The target is an L,D-transpeptidase catalytic domain-containing protein from Bacteroidota. Its site consists mostly of loops, with a few strand residues, and mixes acidic, basic and uncharged side chains. Every structure and outcome here is computed, and none comes from an assay.

Target sequence: MLQRTLIPAILLWCSFSACNSNSTEDRQPPDYIPPQCTQLLWVQVLHPSDTVGQLVCFERMDAEWHSKDTFRVSIGRNGLAAAEGSQQQLTLKSVKQEGDGCSPAGLFPLLFVFGYAPSIATQMEYRTMQEDDICVDDLFSADYNQHVSALASRNNSHEKMRRKDEQYKLGIWVGYNAEPVVPGNGSCIFLHIWKKENAPTSGCTAMAEEDMMTILQWLDKDAHPYLLQTTP

The binder is a nanobody, which starts as: QVQLVETGGGLVQPGGSLKLSCAASGSIDDNYVMGWYRQAPGKQRELVATMFGDVGLYSEDSVKGRFTISRDNAKNTVYLQMNSLKPEDTAVYYCNAHPKHGDDDEYWGQGTQVTVSS

Structure prediction before any mutation:
């Protein structure tokens, strides 16, 4: 016992390194996060085809990242696909397209918070979603991947941002495929409340309502928050 | 309630062609993304092609230029035209209907075998 524990220091190191290379709580955010970003939501998915993962909240203080809360999330029914131009394109074979059922892997700014209530307590820009608020996913519309009024948009396909259910009761608009917008690369990507625990999405990232509320109370537009979605 | 039934699979030589059909029993709602998936032996099921309305949305890189998704709304049927078939196209092919918006049900066919071999 004593001799095996002392001698296996190399084996423990190798086993520890191999085991911990899959640990999501111990990983540090990559160096390519913009320096003005001091709040990061890091969605970590073990395998590209998995539909569940963990969202780890990070904040940067004095140039060092510190992890905070961790939440279970669901993602697209077909897993992760790399955003065009992302670092994840180097390791993932699939590139995200409209209608692929994948969540985008990559790094994206969080643009604004939305919901059904007239107001909420948040340090982010908040937009109340009314019956005519839509996100256009029609490839041929000039409003593709934009938040617009249905009354002011020509399109043949869109998400209604005020649903009959509670999935968009609270959410965050993710800046995927936004600057520039490339038709066909995918659209209407949010963080939102899941239909039910672990229910996969068509490309959004979803979580429990209480977890969304915790995130929204913490996020601050002056922290320039980003979403990072990756495999190990 | 929609049931999807695939037909048109079979054994074909490399370089050959097949046309798969997916007939829906019931009306195809205009809110559905229609798609073809395939699962080769020992592999996970993968998306091959999708369409919404009359517009192709997704096509997997290894089949671009060889496979074409299309539909005939009068027959309530979606097709996958497969040309220049290769041994690596050998798989069970599944038809899928997934709602583009909202919480409606997803539907799967039972699959049709495609085998590309000499």
């Amino acid at each position: 016992m004593l001799q095996r524990t002392l001698i296996p220091a190399i084996l423990l190191w190798c086993s520890f390194s191999a085991c911990n290379s899959n640990s999501t709580e111990d990983r540090q955010p990559p160096d390519y996060i913009p320096p003005q970003c001091t709040q990061l939501l890091w969605v970590q998915v073990l395998h590209p085809s998995d539909t569940v993962g963990q969202l780890v909240c990070f904040e940067r203080m004095d140039a060092e990242w510190h992890s905070k809360d961790t939440f279970r999330v669901s993602i697209g029914r077909n897993g992760l696909a790399a955003a065009e131009g992302s670092q994840q394109q180097l390791t993932l074979k699939s590139v995200k397209q409209e209608g692929d059922g994948c969540s985008p892997a990559g790094l994206f700014p969080l643009l604004f918070v939305f919901g059904y209530a007239p107001s909420i307590a948040t340090q982010m820009e908040y937009r109340t979603m009314q019956e005519d608020d839509i996100c256009v996913d029609d490839l041929f519309s000039a409003d593709y991947n934009q938040h617009v009024s249905a009354l002011a948009s020509r399109n043949n396909s869109h998400e209604k941002m005020r649903r009959k259910d509670e999935q968009y009761k609270l959410g965050i608009w993710v800046g995927y495929n936004a600057e520039p917008v490339v038709p066909g690369n995918g659209s209407c990507i949010f963080l939102h409340i899941w239909k039910k625990e672990n229910a996969p999405t068509s490309g959004c990232t979803a979580m429990a309502e209480e977890d969304m509320m915790t995130i929204l109370q913490w996020l601050d537009k002056d922290a320039h928050p980003y979403l990072l979605q990756t495999t190990p | 309630q929609v049931q999807l039934v695939e037909t048109g699979g079979g054994l074909v030589q490399p370089g050959g062609s097949l046309k798969l059909s997916c007939a829906a029993s019931g009306s195809i709602d205009d809110n559905y993304v229609m798609g073809w998936y395939r699962q080769a032996p020992g592999k996970q099921r993968e998306l091959v092609a999708t369409m919404f309305g009359d517009v192709g949305l997704y096509s997997e890189d290894s089949v671009k230029g060889r496979f074409t998704i299309s539909r005939d709304n009068a027959k309530n049927t979606v097709y996958l035209q497969m040309n220049s078939l290769k041994p690596e196209d050998t798989a069970v092919y599944y038809c899928n209907a997934h709602p583009k918006h909202g919480d409606d049900d997803e539907y799967w066919g039972q699959g049709t075998q495609v085998t590309v071999s000499s």

Numbering runs sequentially along each chain, without an antibody scheme. Each mutant is built on the template, the best design so far, and mutations always refer to the binder.

## Positions 55 and 98

Problem: Would V55L with H98D be expected to raise or lower predicted binding?

Solution: Lower it sharply, most likely. The template's Val55 rests against target Phe140, and its His98 hydrogen-bonds to target Arg77. Aspartate might seem a natural partner for arginine, but the mutant has no reliable pose to explain the drop.

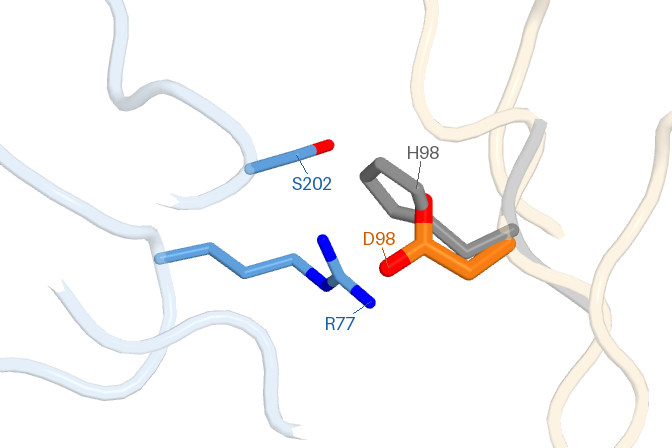
H98D on the template's pose near target Arg77 and Ser202, with old side chains gray, new ones orange and target residues blue. Dashes in these pictures mark polar contacts in a single prediction; the text goes by what most predictions agree on, which may be fewer bonds.

## Positions 52 and 57

Problem: Would F52V with L57V hurt the binder's modelled grip?

Solution: Yes, predicted binding is far weaker. Binder Leu57 lies against target Glu98, Gly99 and Leu139, while the shorter valine reaches only Glu98. Position 52 merely grazes the target either way. The binder shifts, and its Lys100 loses a salt bridge to target Glu98.

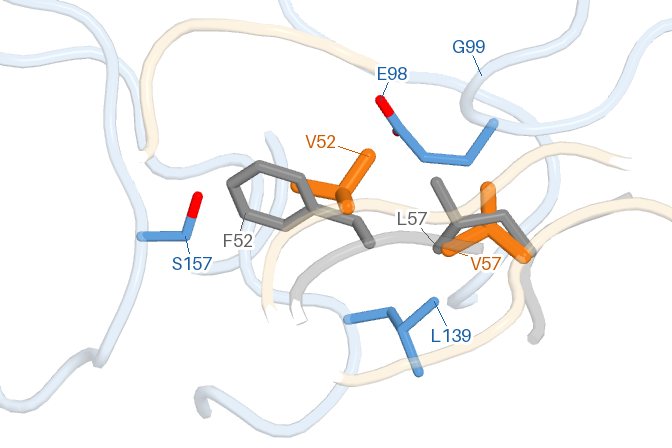
L57V and F52V with target Glu98, Gly99, Leu139 and Ser157.

## Positions 50, 55 and 101

Problem: Does combining T50I, V55Y and H101N outperform the template?

Solution: No, it is predicted to fall far short. The binder's Ile50 and Tyr55 add packing, but its Asn101 trades histidine's hydrogen bond to target Asp137 for bonds to Glu159 and Arg163. The pose moves and framework Tyr37 leaves target Asn78, so the losses apparently outweigh the local gains.

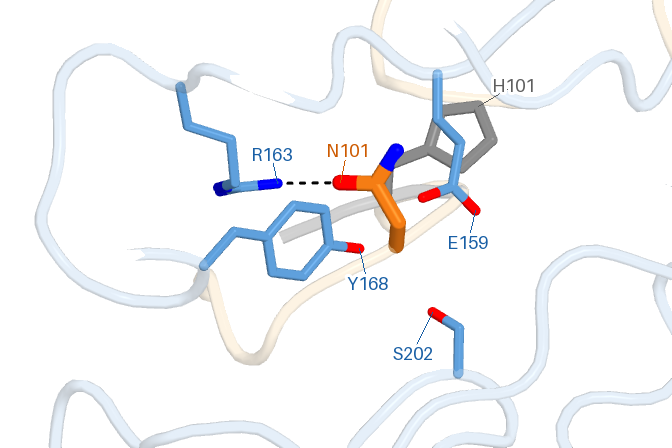
H101N in the new pose, old binder overlaid, near target Glu159 and Arg163.

## Positions 57, 58 and 103

Problem: Should L57Q, Y58H and D103E raise or lower predicted binding?

Solution: Lower it greatly, by prediction. Binder Gln57 gains hydrogen bonds but leaves target Leu139, and binder His58 loses tyrosine's packing on target Gln97 and Asp100. The binder's Glu103 keeps aspartate's charge, yet in the shifted pose it misses the links to target Arg163 and Gln167.

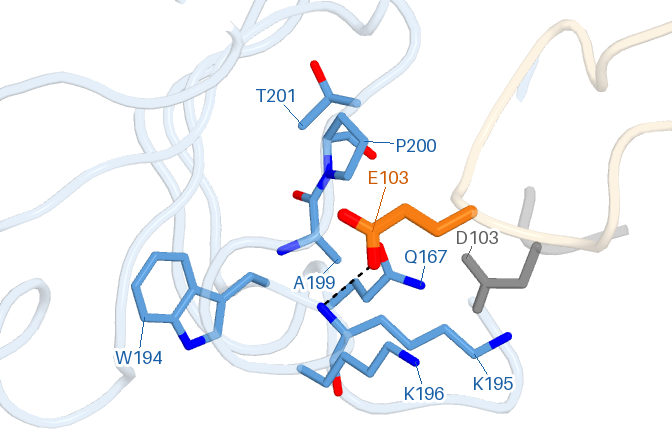
D103E in the new pose, old binder overlaid, near target Gln167 and Lys195.

## Positions 53, 98 and 103

Problem: Would G53S, H98F and D103S be expected to weaken the grip?

Solution: No, they are predicted to improve it, and this mutant becomes the template. Binder Phe98 gives up a hydrogen bond but packs more broadly, on target Arg77, Gly101 and Ser202. Binder Ser103 hydrogen-bonds to target Gln167 and the Lys195 backbone, and removes a negative charge near target Asp165. Binder Asp104 takes over the salt bridge to target Arg163. Position 53 makes no lasting contact, although no mutation's share is isolated.

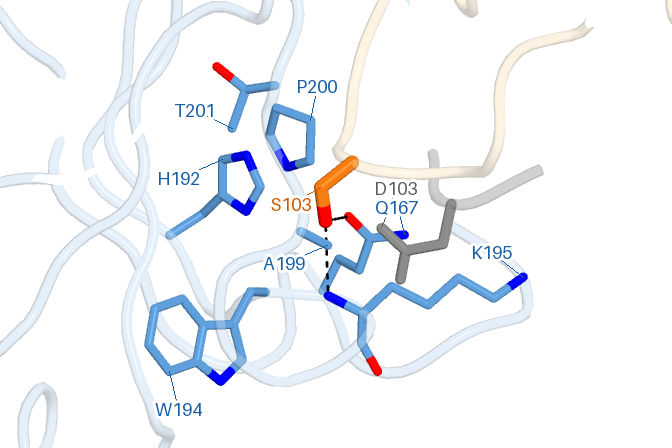
D103S in the new pose, old binder overlaid, near target Gln167, Lys195, Ala199 and Thr201.

## Positions 101 and 102

Problem: Is it fair to say that H101R with G102W beats the template?

Solution: No, computed binding is much worse. Binder Arg101 loses histidine's hydrogen bonds to target Asp137 and Glu159. Binder Gly102 sits closely surrounded by target residues, including Tyr168 and His192. Tryptophan probably cannot fit there, and it meets target Asp165 in a displaced pose.

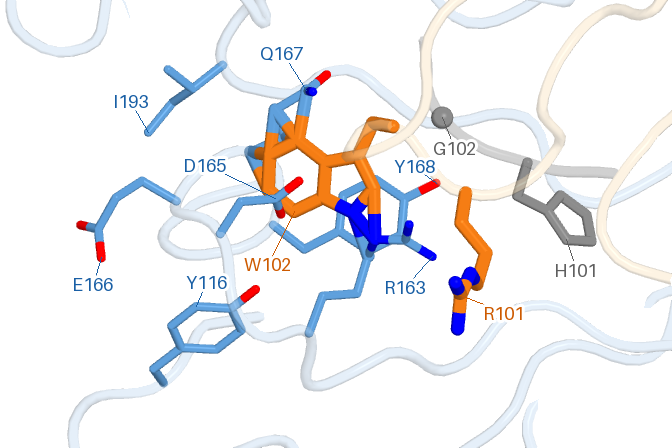
G102W and H101R with target Arg163, Asp165 and Tyr168.

## Positions 58 and 103

Problem: Which way would Y58L with S103Y move computed binding?

Solution: Far down, most likely. Binder Leu58 only brushes target Gln97, where tyrosine packed. Binder Tyr103 keeps none of serine's hydrogen bonds as the pose shifts, suggesting that this spot suits a short polar side chain.

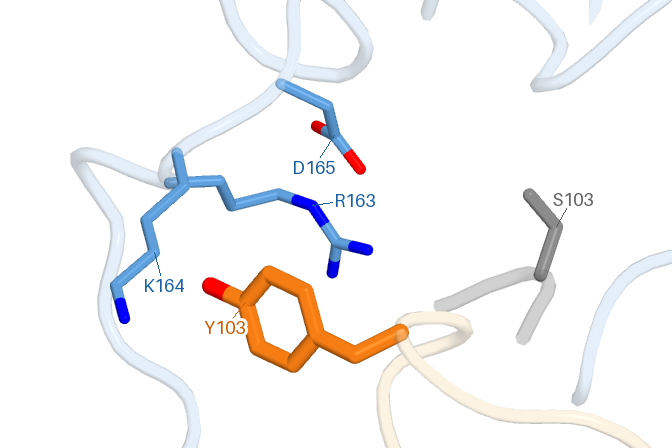
S103Y in the new pose, old binder overlaid, near target Arg163, Lys164 and Asp165.

## Positions 33 and 104

Problem: Would V33I with D104G be expected to hurt binding?

Solution: No, predicted binding improves, and both mutations join the template. Binder Ile33 reaches target Gly99, which valine did not. Binder Gly104 surrenders salt bridges to target Arg163 and Lys195, but forms a backbone hydrogen bond with target Pro200 and removes another negative charge near Asp165. Better backbone fit and less repulsion may repay the loss.

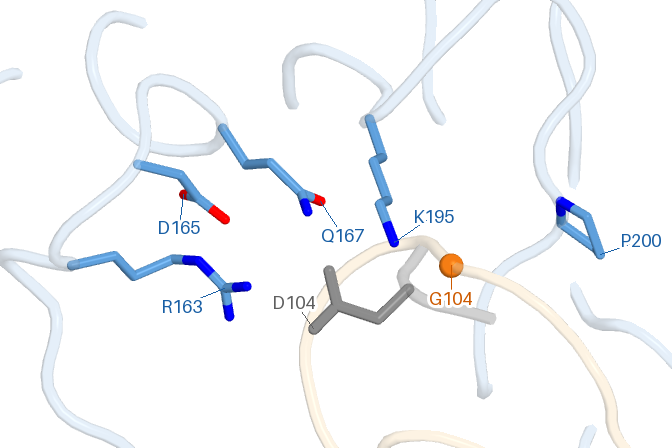
D104G with target Arg163, Asp165, Lys195 and Pro200.

## Positions 98, 100 and 102

Problem: Do F98L, K100R and G102A outperform the template?

Solution: No, they are predicted to do far worse. In the template, Phe98 packs on target Arg77 and Pro200 through Ser202, Lys100 pairs with target Glu98 and Asp137, and the Gly102 backbone bonds to target Tyr168. The changes look conservative, but no dependable pose emerges to show which matters.

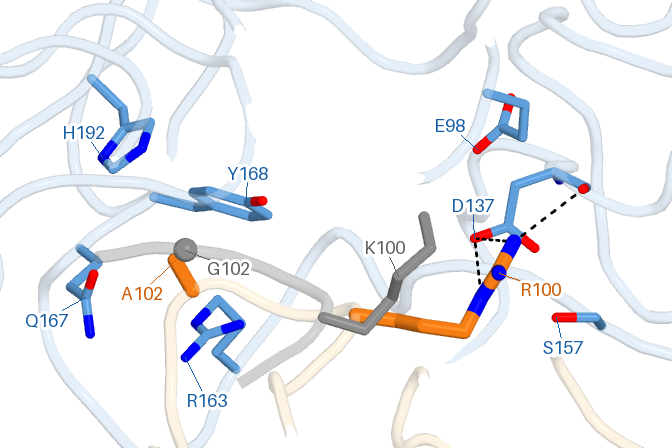
K100R and G102A with target Glu98, Asp137 and Tyr168.

## Positions 99 and 106

Problem: Should P99N with E106R raise or lower modelled binding?

Solution: Lower it steeply, the prediction says. The template's Pro99 backbone bonds to target Ser202, and its Glu106 forms a salt bridge with target Arg77. The mutant's pose is uncertain, but reversing that charge plausibly brings repulsion, and losing proline may loosen the loop.

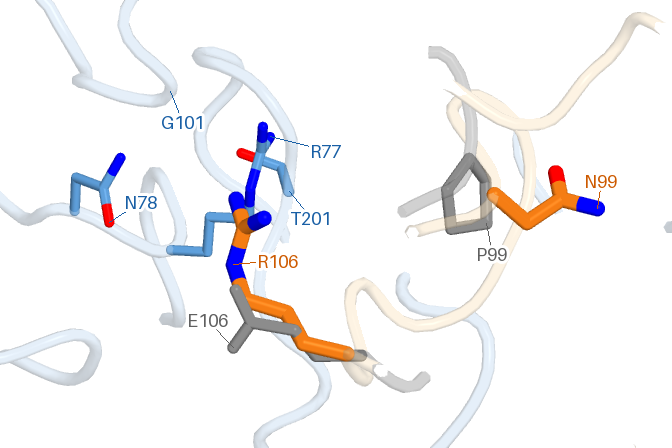
E106R and P99N on the template's pose near target Arg77 and Thr201.

## Positions 102 and 104

Problem: Would G102I with G104R loosen the modelled grip?

Solution: Yes, severely, by prediction. Both binder glycines bond through their backbones, to target Tyr168 and Pro200 respectively. Large side chains may crowd this close approach, though no trustworthy pose confirms it.

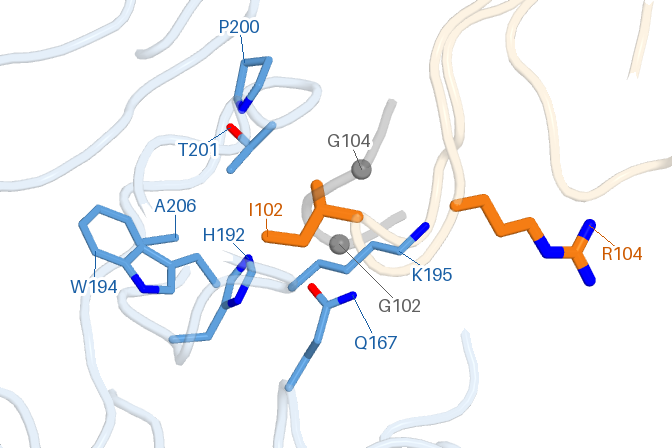
G102I and G104R on the template's pose near target His192, Trp194 and Pro200.

## Positions 58, 98 and 105

Problem: Does the mutant with Y58R, F98W and D105S beat the template?

Solution: No, modelled binding is much weaker. The pose shifts, and binder Arg58 loses tyrosine's packing. Binder Trp98 still touches target Arg77 but leaves Pro200 and Thr201, while binder Ser105 cannot replace aspartate's salt bridges to target Lys195 and Lys196.

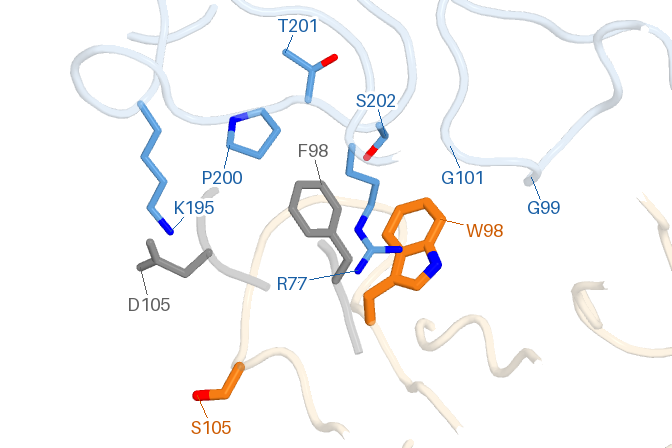
F98W and D105S with target Arg77, Lys195, Pro200 and Thr201.

## Positions 58, 98 and 100

Problem: Would Y58M, F98L and K100Q raise or lower predicted binding?

Solution: Lower it greatly, most likely. Binder Met58 finds no stable contact, and binder Leu98 covers less than phenylalanine, missing target Pro200 and Thr201. Binder Gln100 hydrogen-bonds to target Glu98 but, being neutral, forfeits lysine's salt bridges.

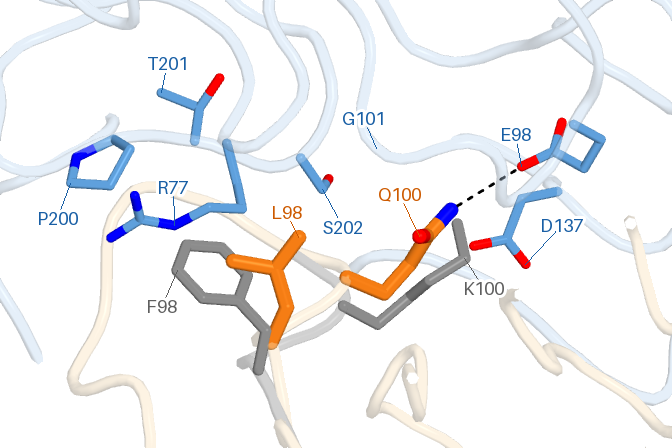
F98L and K100Q with target Arg77, Glu98, Asp137 and Pro200.

## Positions 57 and 100

Problem: Would L57K with K100N be expected to hurt binding?

Solution: Yes, the predicted loss is large. Binder Lys57 abandons leucine's packing without pairing with target Glu98. Binder Asn100, short and uncharged, loses the salt bridges to target Glu98 and Asp137. A positive charge at 57 apparently cannot stand in for one at 100.

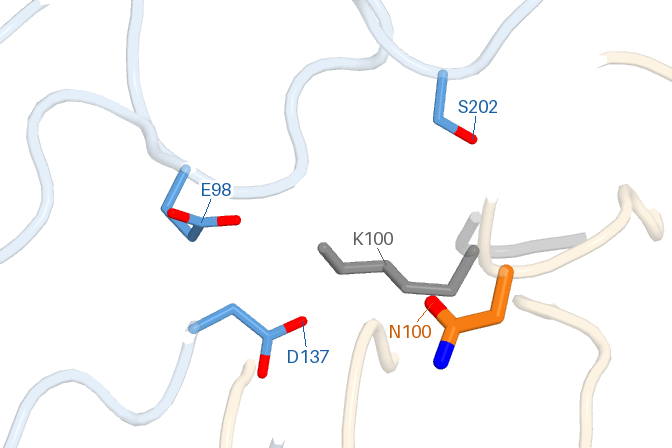
K100N with target Glu98, Asp137 and Ser202.

## What the target wants

The best design carries V33I, G53S, H98F, D103S and D104G. It is predicted to bind far better than the start, with a confidently modelled interface.

Final sequence: QVQLVETGGGLVQPGGSLKLSCAASGSIDDNYIMGWYRQAPGKQRELVATMFSDVGLYSEDSVKGRFTISRDNAKNTVYLQMNSLKPEDTAVYYCNAFPKHGSGDEYWGQGTQVTVSS

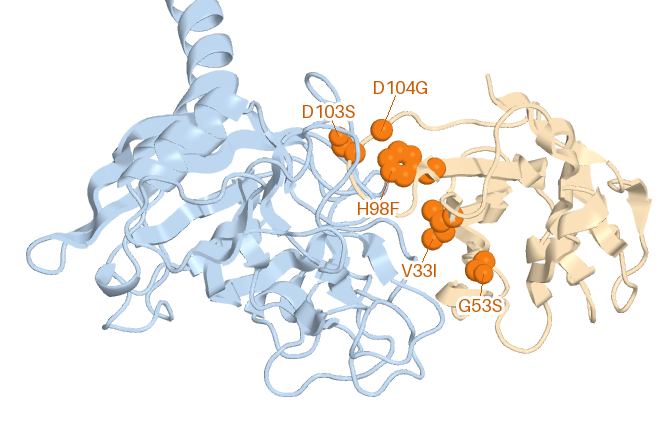
The final complex, with the target pale blue, the binder pale orange and side chains that differ from the start as orange spheres.

Because mutations came in groups, preferences at single positions are inferences. The predictions favor a closely fitting CDR3, with Phe98 against target Arg77 and Pro200, Pro99 beside target Ser202, and His101 bonded to target Asp137. Small binder residues follow: glycine at 102 and 104 for backbone hydrogen bonds, and serine at 103 for target Gln167.

They also favor well-placed charges, with binder Lys100 at target Glu98 and Asp137, binder Asp105 at target Lys195 and Lys196, and binder Glu106 at target Arg77. Outside CDR3, the binder's Ile33, Leu47, Leu57 and Tyr58 pack along the target's Gln97 to Asp100 loop, while framework Tyr37 holds target Asn78.

The predictions argue against bulk at binder positions 102 to 104, acids there near target Asp165, replacing Leu57 or Tyr58, and neutralizing or reversing the paired charges.